# Designing a minibinder against a Tetrasphaera VapC toxin

The target was a type II toxin-antitoxin system VapC family toxin from Tetrasphaera, possibly a single domain of it.

Target sequence: MIIETSALVSILLDEPESVRLTRAVSTANRRWLSVANYVEASVVLQRRFGTARLADVDRLCTALQISIRSVTPRMGDLAVQAHVRYGQGSGHPAGLNFGDCFAYALAMDSGQPLLFVGRDFARTDVPAAAW

Starting minibinder: MEEKEEYEKSLKEFKKLIDEFEDIFEKYQKDPKKDPEIREEIKKLAKQILKIYLDFLRHNKDPEDRSKIIKFMRFLMFMLSRA

The two are predicted to dock like this:
């Protein structure tokens, strides 16, 4: 399963979805997070809390055995194609941002379903992880 | 044959208790007061789940069944650390 920023932040901030998301992550066979989404989640925490909670991202990844994955050239190409098709300014209602494109790329390159919260990825062809 | 049926019943009971744990933890998380009574109910249910888990591991040697149980215990332990 590929975890991306919206799911990770929901767990970190104890949002209403966090218990069900945590169960889905904990019971998956594999748990991968793009380094792009690791950075994005860290920036979300930094903007809201300053440096006080930056370590929480690493602690969560350790506690739930989430593997942080590098971006390959192939995933970079897939991310560019995702932005052309689904990106903000493409005319498509999915409106994927920069970080979303890397989550999409990792899911498509690995053949793993994506765990997300909200509607943007649901409007793409990415396989969705149940939660 | 009876041992397999007994293990399947134990696994079903374990999964049911994990579902109950999820539901009560969601109630606790949504409670702005973080009611100590709900937290104690969570801890009581977790002890019951742990007892069934240990009994299952003692009597079940199938690697695939053990892997499933361990995944649910990972969930339980993480959620308890946040209560």
């Amino acid at each position: 399963m590929i975890i991306e920023t919206s799911a990770l932040v929901s767990i970190l901030l104890d949002e209403p979805e966090s218990v069900r998301l945590t169960r889905a992550v904990s019971t998956a066979n594999r748990r991968w997070l793009s380094v792009a989404n690791y950075v994005e989640a860290s920036v979300v925490l930094q903007r809201r809390f300053g440096t006080a909670r930056l370590a929480d991202v690493d602690r969560l990844c350790t506690a739930l055995q989430i593997s942080i994955r590098s971006v390959t050239p192939r995933m970079g190409d897939l991310a560019v194609q995702a932005h052309v098709r689904y990106g903000q300014g493409s005319g498509h209602p999915a409106g994927l941002n920069f970080g979303d494109c890397f989550a999409y790329a990792l899911a498509m390159d690995s053949g793993q379903p994506l765990l997300f919260v909200g509607r943007d990825f649901a409007r793409t062809d990415v396989p969705a992880a149940a939660w | 044959m009876e041992e397999k049926e007994e293990y399947e019943k134990s696994l079903k009971e374990f999964k049911k208790l994990i579902d109950e744990f999820e539901d009560i933890f969601e109630k606790y998380q949504k409670d702005p007061k973080k009611d100590p009574e709900i937290r104690e109910e969570i801890k009581k249910l977790a002890k019951q789940i742990l007892k069934i888990y240990l009994d299952f591991l003692r009597h079940n040697k199938d690697p695939e069944d053990r892997s499933k149980i361990i995944k649910f215990m990972r969930f339980l332990m993480f959620m308890l650390s946040r209560a």

All structures and binding outcomes here came from computation, and none was measured.

## Trial 1

The swap of glutamate 22 to tryptophan sent predicted binding sharply downward. In the binder's first helix, Glu22 had rested against the target's Val19 and formed a salt bridge with its Arg23. The variant could not be placed reliably on the target, perhaps because a bulky, neutral ring replaced a charge suited to the arginine.

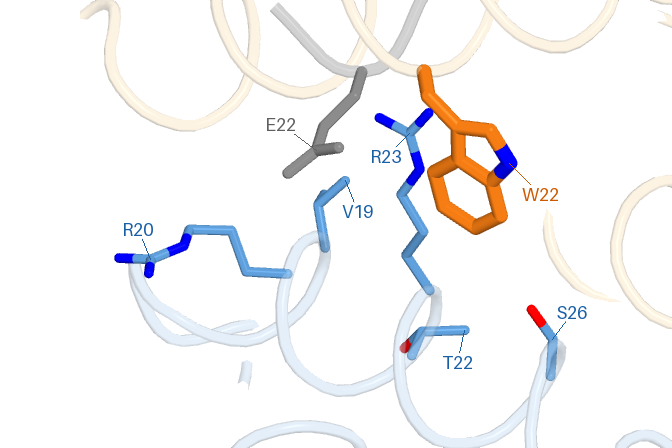
Glutamate 22 to tryptophan near the target's Val19, Arg20 and Arg23, with the old side chain gray, the new one orange and target residues blue. Throughout, dashed lines are the polar contacts of just the one model drawn; the text follows the consensus of the predictions, so the two can differ.

## Trial 2

Swapped into the working design, phenylalanine 78 to glutamine severely impaired modelled binding. From the third helix, Phe78 had covered a largely nonpolar target patch of Ile11, Thr22, Leu60, Ala63 and Leu64. No dependable pose remained, suggesting that a flexible, polar amide could not stand in for the broad ring.

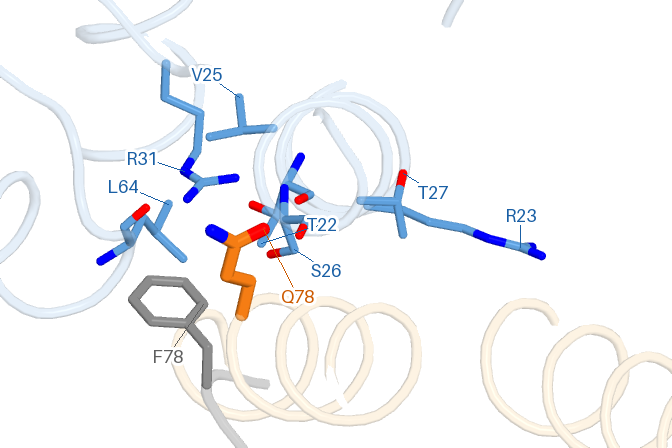
Phenylalanine 78 to glutamine, laid onto the earlier pose, near the target's Thr22, Ser26 and Leu64.

## Trial 3

Changing phenylalanine 72 to isoleucine made the binder more potent in the prediction. Both side chains lay against the target's Thr27 from the third helix, so the differences appeared elsewhere. The binder's Asp23 and Glu26 gained salt bridges to the target's Arg20, and its Glu22 settled against Arg23. Meanwhile, Glu26 lost touch with the target's Val19, and Arg74 lost a hydrogen bond to the backbone of the target's Ser26.

The smaller side chain may have let the helices sit more favorably. The swap joined the working design.

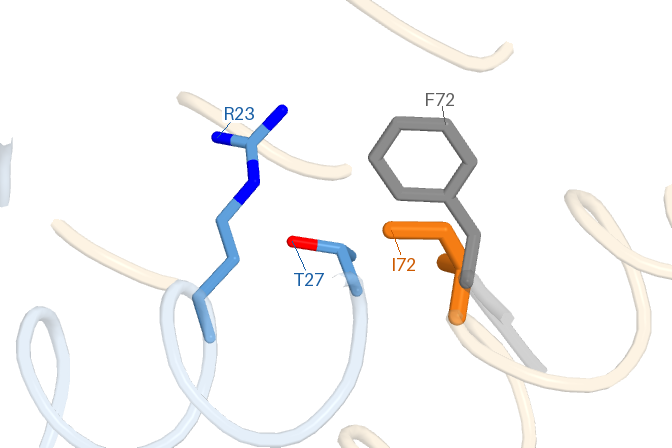
Phenylalanine 72 to isoleucine beside the target's Arg23 and Thr27.

## Trial 4

Carrying glutamate 22 to aspartate, lysine 30 to arginine and phenylalanine 78 to alanine, the binder was expected to be far weaker than the working design. Its Glu22 had bridged the target's Arg20 and Arg23, its Lys30 had touched Pro16, and its Phe78 had covered the nonpolar patch. The variant found no credible placement. Losing the ring was a plausible cause, as was shortening the acid, but the combination isolated neither.

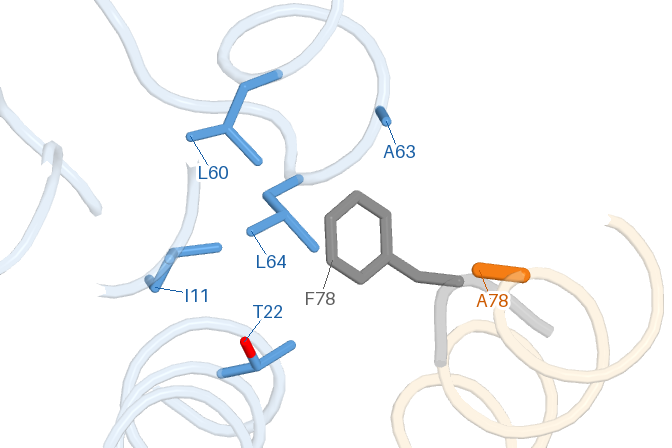
Phenylalanine 78 to alanine, laid onto the earlier pose, with the target's Ile11, Thr22, Leu60, Ala63 and Leu64.

## Trial 5

For methionine 79 to histidine, the computed verdict was a greatly impaired binder. Met79, in the third helix, had nestled against the target's Val19 and Thr22, and the variant's position became uncertain. A rigid, polar ring probably fitted these small side chains less well than a pliable, nonpolar chain.

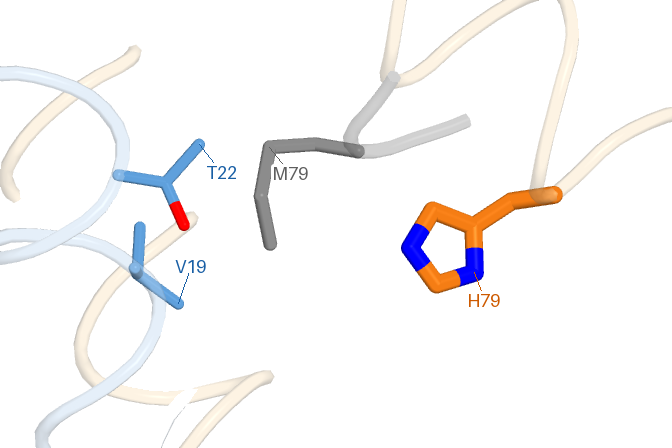
Methionine 79 to histidine, laid onto the earlier pose, beside the target's Val19 and Thr22.

## Trial 6

With phenylalanine 78 changed to methionine, predicted binding fell steeply. Methionine preserved the nonpolar character facing the target's Ile11, Leu60 and Leu64, yet yielded no trustworthy pose. Together with the glutamine result, this suggested that the patch needed the shape and rigidity of the ring as well as its hydrophobicity.

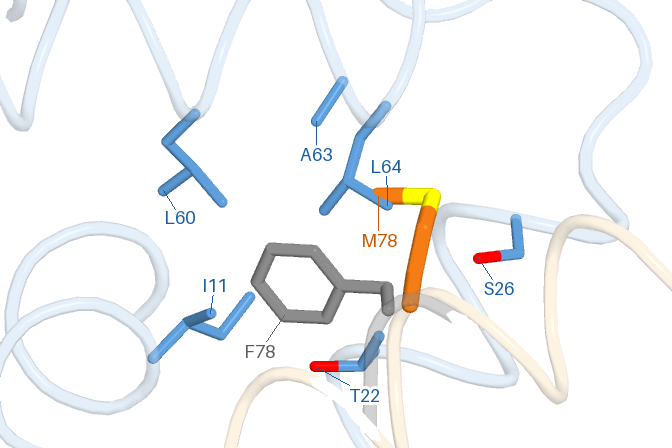
Phenylalanine 78 to methionine, laid onto the earlier pose, with the target's Ile11, Thr22, Leu60, Ala63 and Leu64.

## Trial 7

Introduced into the working design, glutamine 29 to leucine greatly boosted modelled binding. In that design, the first-helix Gln29 had only grazed the target's Asp14, Glu15, Pro16, Ser18 and Val19. Leucine pressed against Asp14 and Pro16, and the binder's Glu26 regained contact with Val19.

Proline offers a nonpolar ring even amid acidic neighbors, and covering it probably paid more than keeping a loosely engaged amide. Leu29 was carried forward.

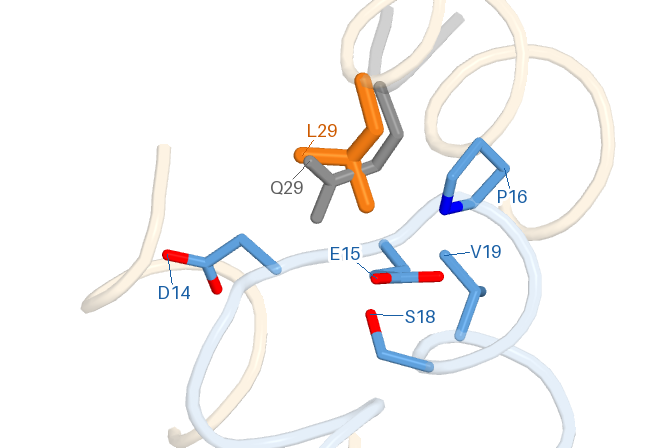
Glutamine 29 to leucine beside the target's Asp14, Glu15, Pro16, Ser18 and Val19.

## Trial 8

The swap of lysine 71 to serine rendered the binder much less potent in the model. From the third helix, Lys71 had lain along the target's Thr27 and hydrogen-bonded to Asn29 in the adjoining loop. Serine kept the threonine contact but was apparently too short to reach the asparagine. The binder's Arg74 also lost its hydrogen bond to the target's Gln65.

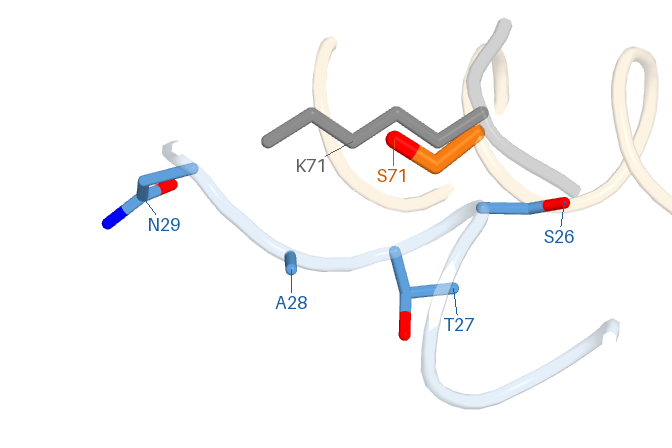
Lysine 71 to serine near the target's Ser26, Thr27, Ala28 and Asn29.

## Trial 9

Carrying isoleucine 18 to glutamate, the design was predicted to bind far more weakly. Ile18, in the first helix, had only brushed the target's Arg23, so its contacts did not explain why the variant lacked a reliable pose. An acid near arginine might seem attractive, but the isoleucine may have been supporting the binder's own fold.

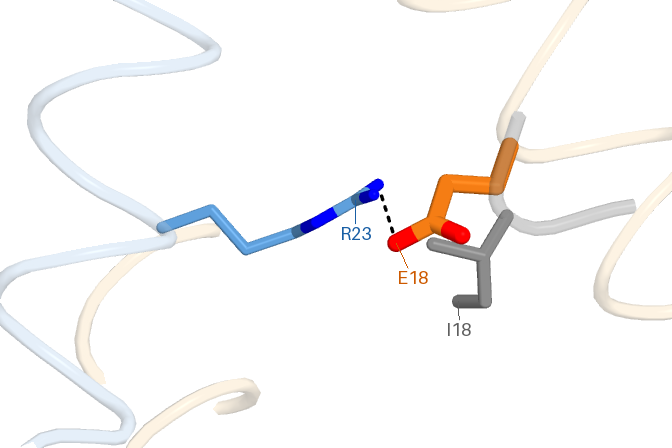
Isoleucine 18 to glutamate near the target's Arg23.

## Trial 10

For glutamate 13 to alanine, lysine 30 to arginine and phenylalanine 75 to tyrosine together, the computed verdict was an improved binder. Position 13 made no lasting target contact before or after, and Arg30 touched the target's Pro16 as lysine had.

In the third helix, Phe75 had lain across the target's Val19, Thr22 and Arg23. Tyrosine rested on Thr22, Arg23 and Ser26 and hydrogen-bonded to the Val19 backbone. Adding a polar anchor while keeping the ring was a plausible benefit, although no variant tested it alone. All three swaps were retained.

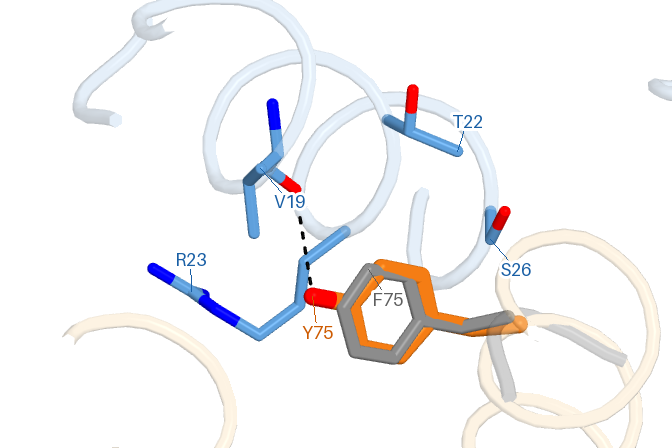
Phenylalanine 75 to tyrosine among the target's Val19, Thr22, Arg23 and Ser26.

## Trial 11

Changing arginine 74 to threonine left predicted binding about level. The third-helix Arg74 had hydrogen-bonded to the target's Gln65, whereas threonine made no persistent contact. That bond evidently contributed little, which pointed to the lost Asn29 bond as the likelier problem in trial 8. The working design kept arginine.

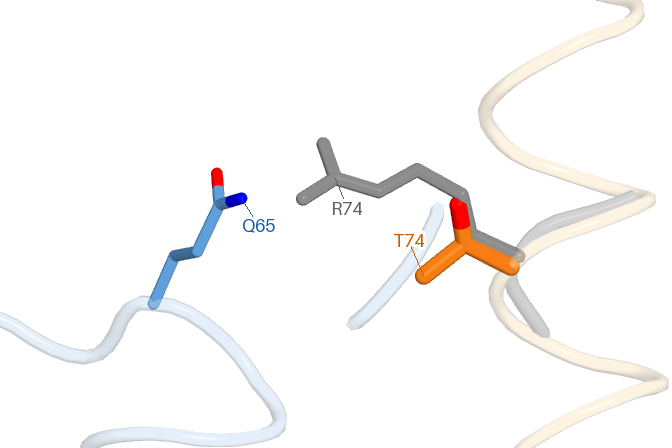
Arginine 74 to threonine near the target's Gln65.

## Trial 12

Swapped in together, methionine 1 to glycine, proline 36 to lysine and methionine 79 to histidine badly impaired modelled binding. Neither the terminal Met1 nor Pro36, in the second helix, had held a target contact, while Met79 had met the target's Val19 and Thr22. No convincing pose emerged. Trial 5 made histidine the leading suspect, though the other swaps could have affected the fold.

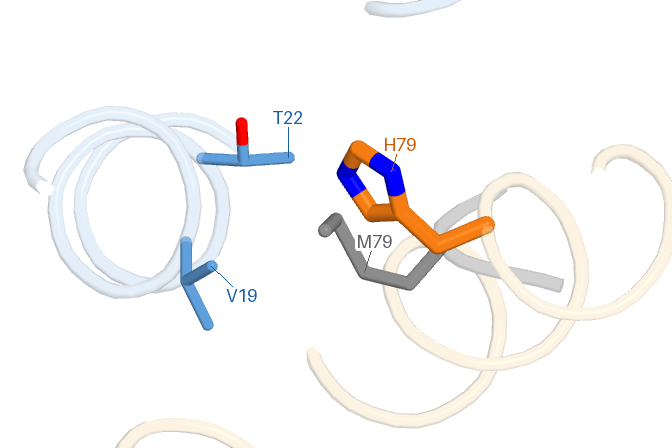
Methionine 79 to histidine, laid onto the earlier pose, with the target's Val19 and Thr22.

## Trial 13

On its own, methionine 79 to histidine made the working design far less potent by prediction. This time a pose was available: histidine still touched the target's Thr22 but had left Val19, and the binder's Arg82 lost a hydrogen bond to the backbone of the target's Leu12. This supported the inference that position 79 needed to provide nonpolar cover for the valine.

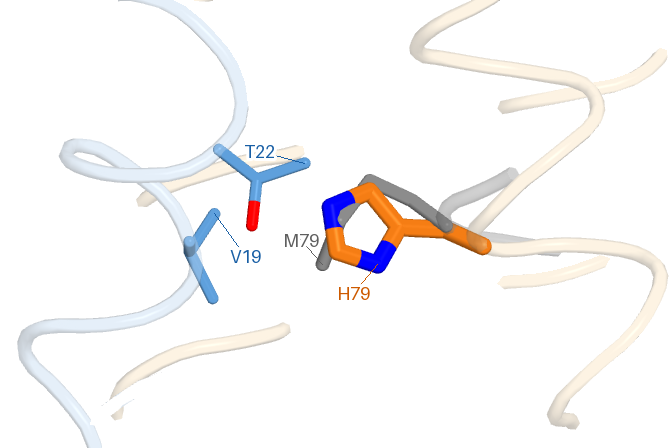
Methionine 79 to histidine beside the target's Val19 and Thr22.

## Trial 14

Carrying only methionine 1 to glycine, the binder was expected to be little different from the working design. Neither residue engaged the target from the chain's end. The binder's Glu22 gained a contact with the target's Arg23, to no evident benefit, and the swap was not kept.

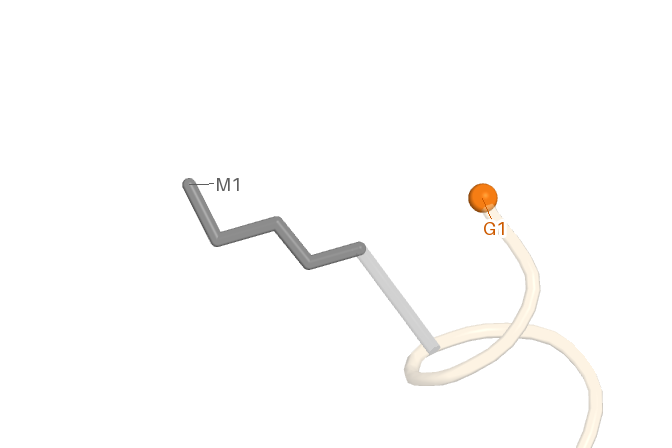
Methionine 1 to glycine, with the old binder laid onto the new pose and no target residue near enough to draw.

## Trial 15

For lysine 71 to isoleucine, the computed verdict was a much poorer binder. The hydrogen bond to the target's Asn29 disappeared, isoleucine only skimmed Ser26 and Thr27, and the binder shifted on the target. Since neither a small polar residue nor a branched nonpolar one sufficed, the site probably required both lysine's reach and its terminal amine.

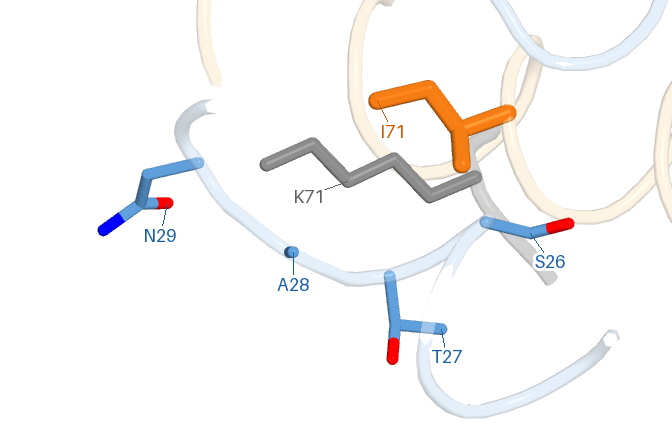
Lysine 71 to isoleucine near the target's Ser26, Thr27, Ala28 and Asn29.

## Trial 16

The swap of glutamate 22 to tryptophan drove predicted binding far below that of the working design. Glu22 had lain against the target's Val19 and Arg20, with salt bridges to both Arg20 and Arg23. As in trial 1, tryptophan left the placement unresolved, suggesting that the improvements elsewhere had not made this acid dispensable.

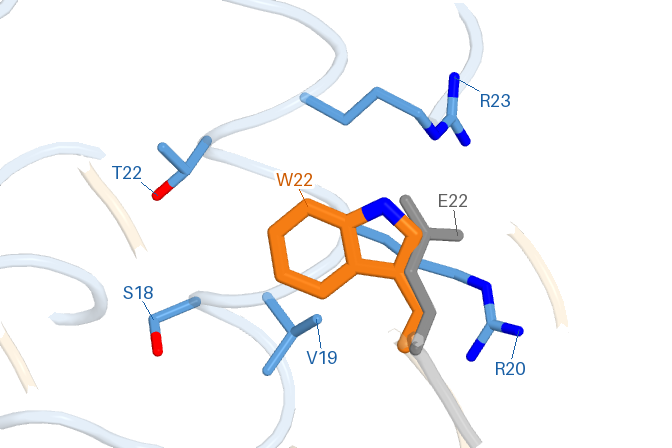
Glutamate 22 to tryptophan, laid onto the earlier pose, near the target's Val19, Arg20 and Arg23.

## The final design

The best design came from trial 10 and differed from the start at Ala13, Leu29, Arg30, Ile72 and Tyr75. It was predicted to bind far better than the starting minibinder, through a confidently modelled interface.

Final sequence: MEEKEEYEKSLKAFKKLIDEFEDIFEKYLRDPKKDPEIREEIKKLAKQILKIYLDFLRHNKDPEDRSKIIKIMRYLMFMLSRA

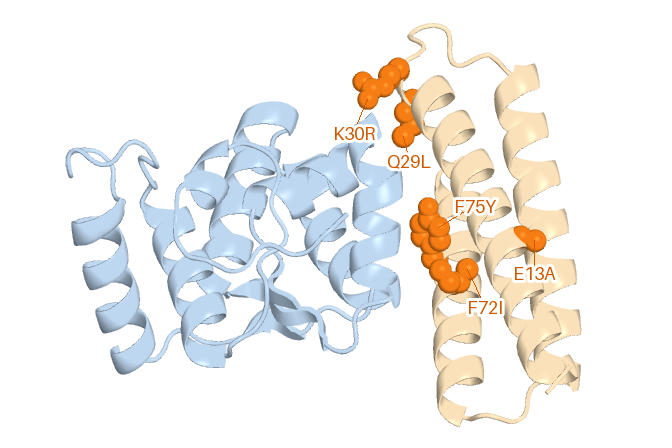
The whole final complex, with the target pale blue, the binder pale orange and the side chains changed from the start as orange spheres.

## What this target wants from a binder

The predictions favored a nonpolar center supplied by the binder's third helix. Phe78 covered the target's Leu60, Ala63 and Leu64, while the flexible Met79 met Val19 and Thr22. Isoleucine was preferred to phenylalanine at binder position 72, and Tyr75 combined ring contact with a backbone hydrogen bond, although its separate benefit was untested.

Around that center, they favored a leucine at binder position 29 against the target's Pro16, a long hydrogen-bond donor at 71 reaching Asn29, and acids at 22, 23 and 26 facing the arginines at target positions 20 and 23. The binder's Arg82 also held the target's Asp14 and nearby backbone but was never varied. Binder positions 1 and 74 tolerated the swaps tried.

The predictions argued against giving up the ring at binder position 78, even for another nonpolar residue, and against histidine at 79, tryptophan at 22, serine or isoleucine at 71, and glutamate at 18.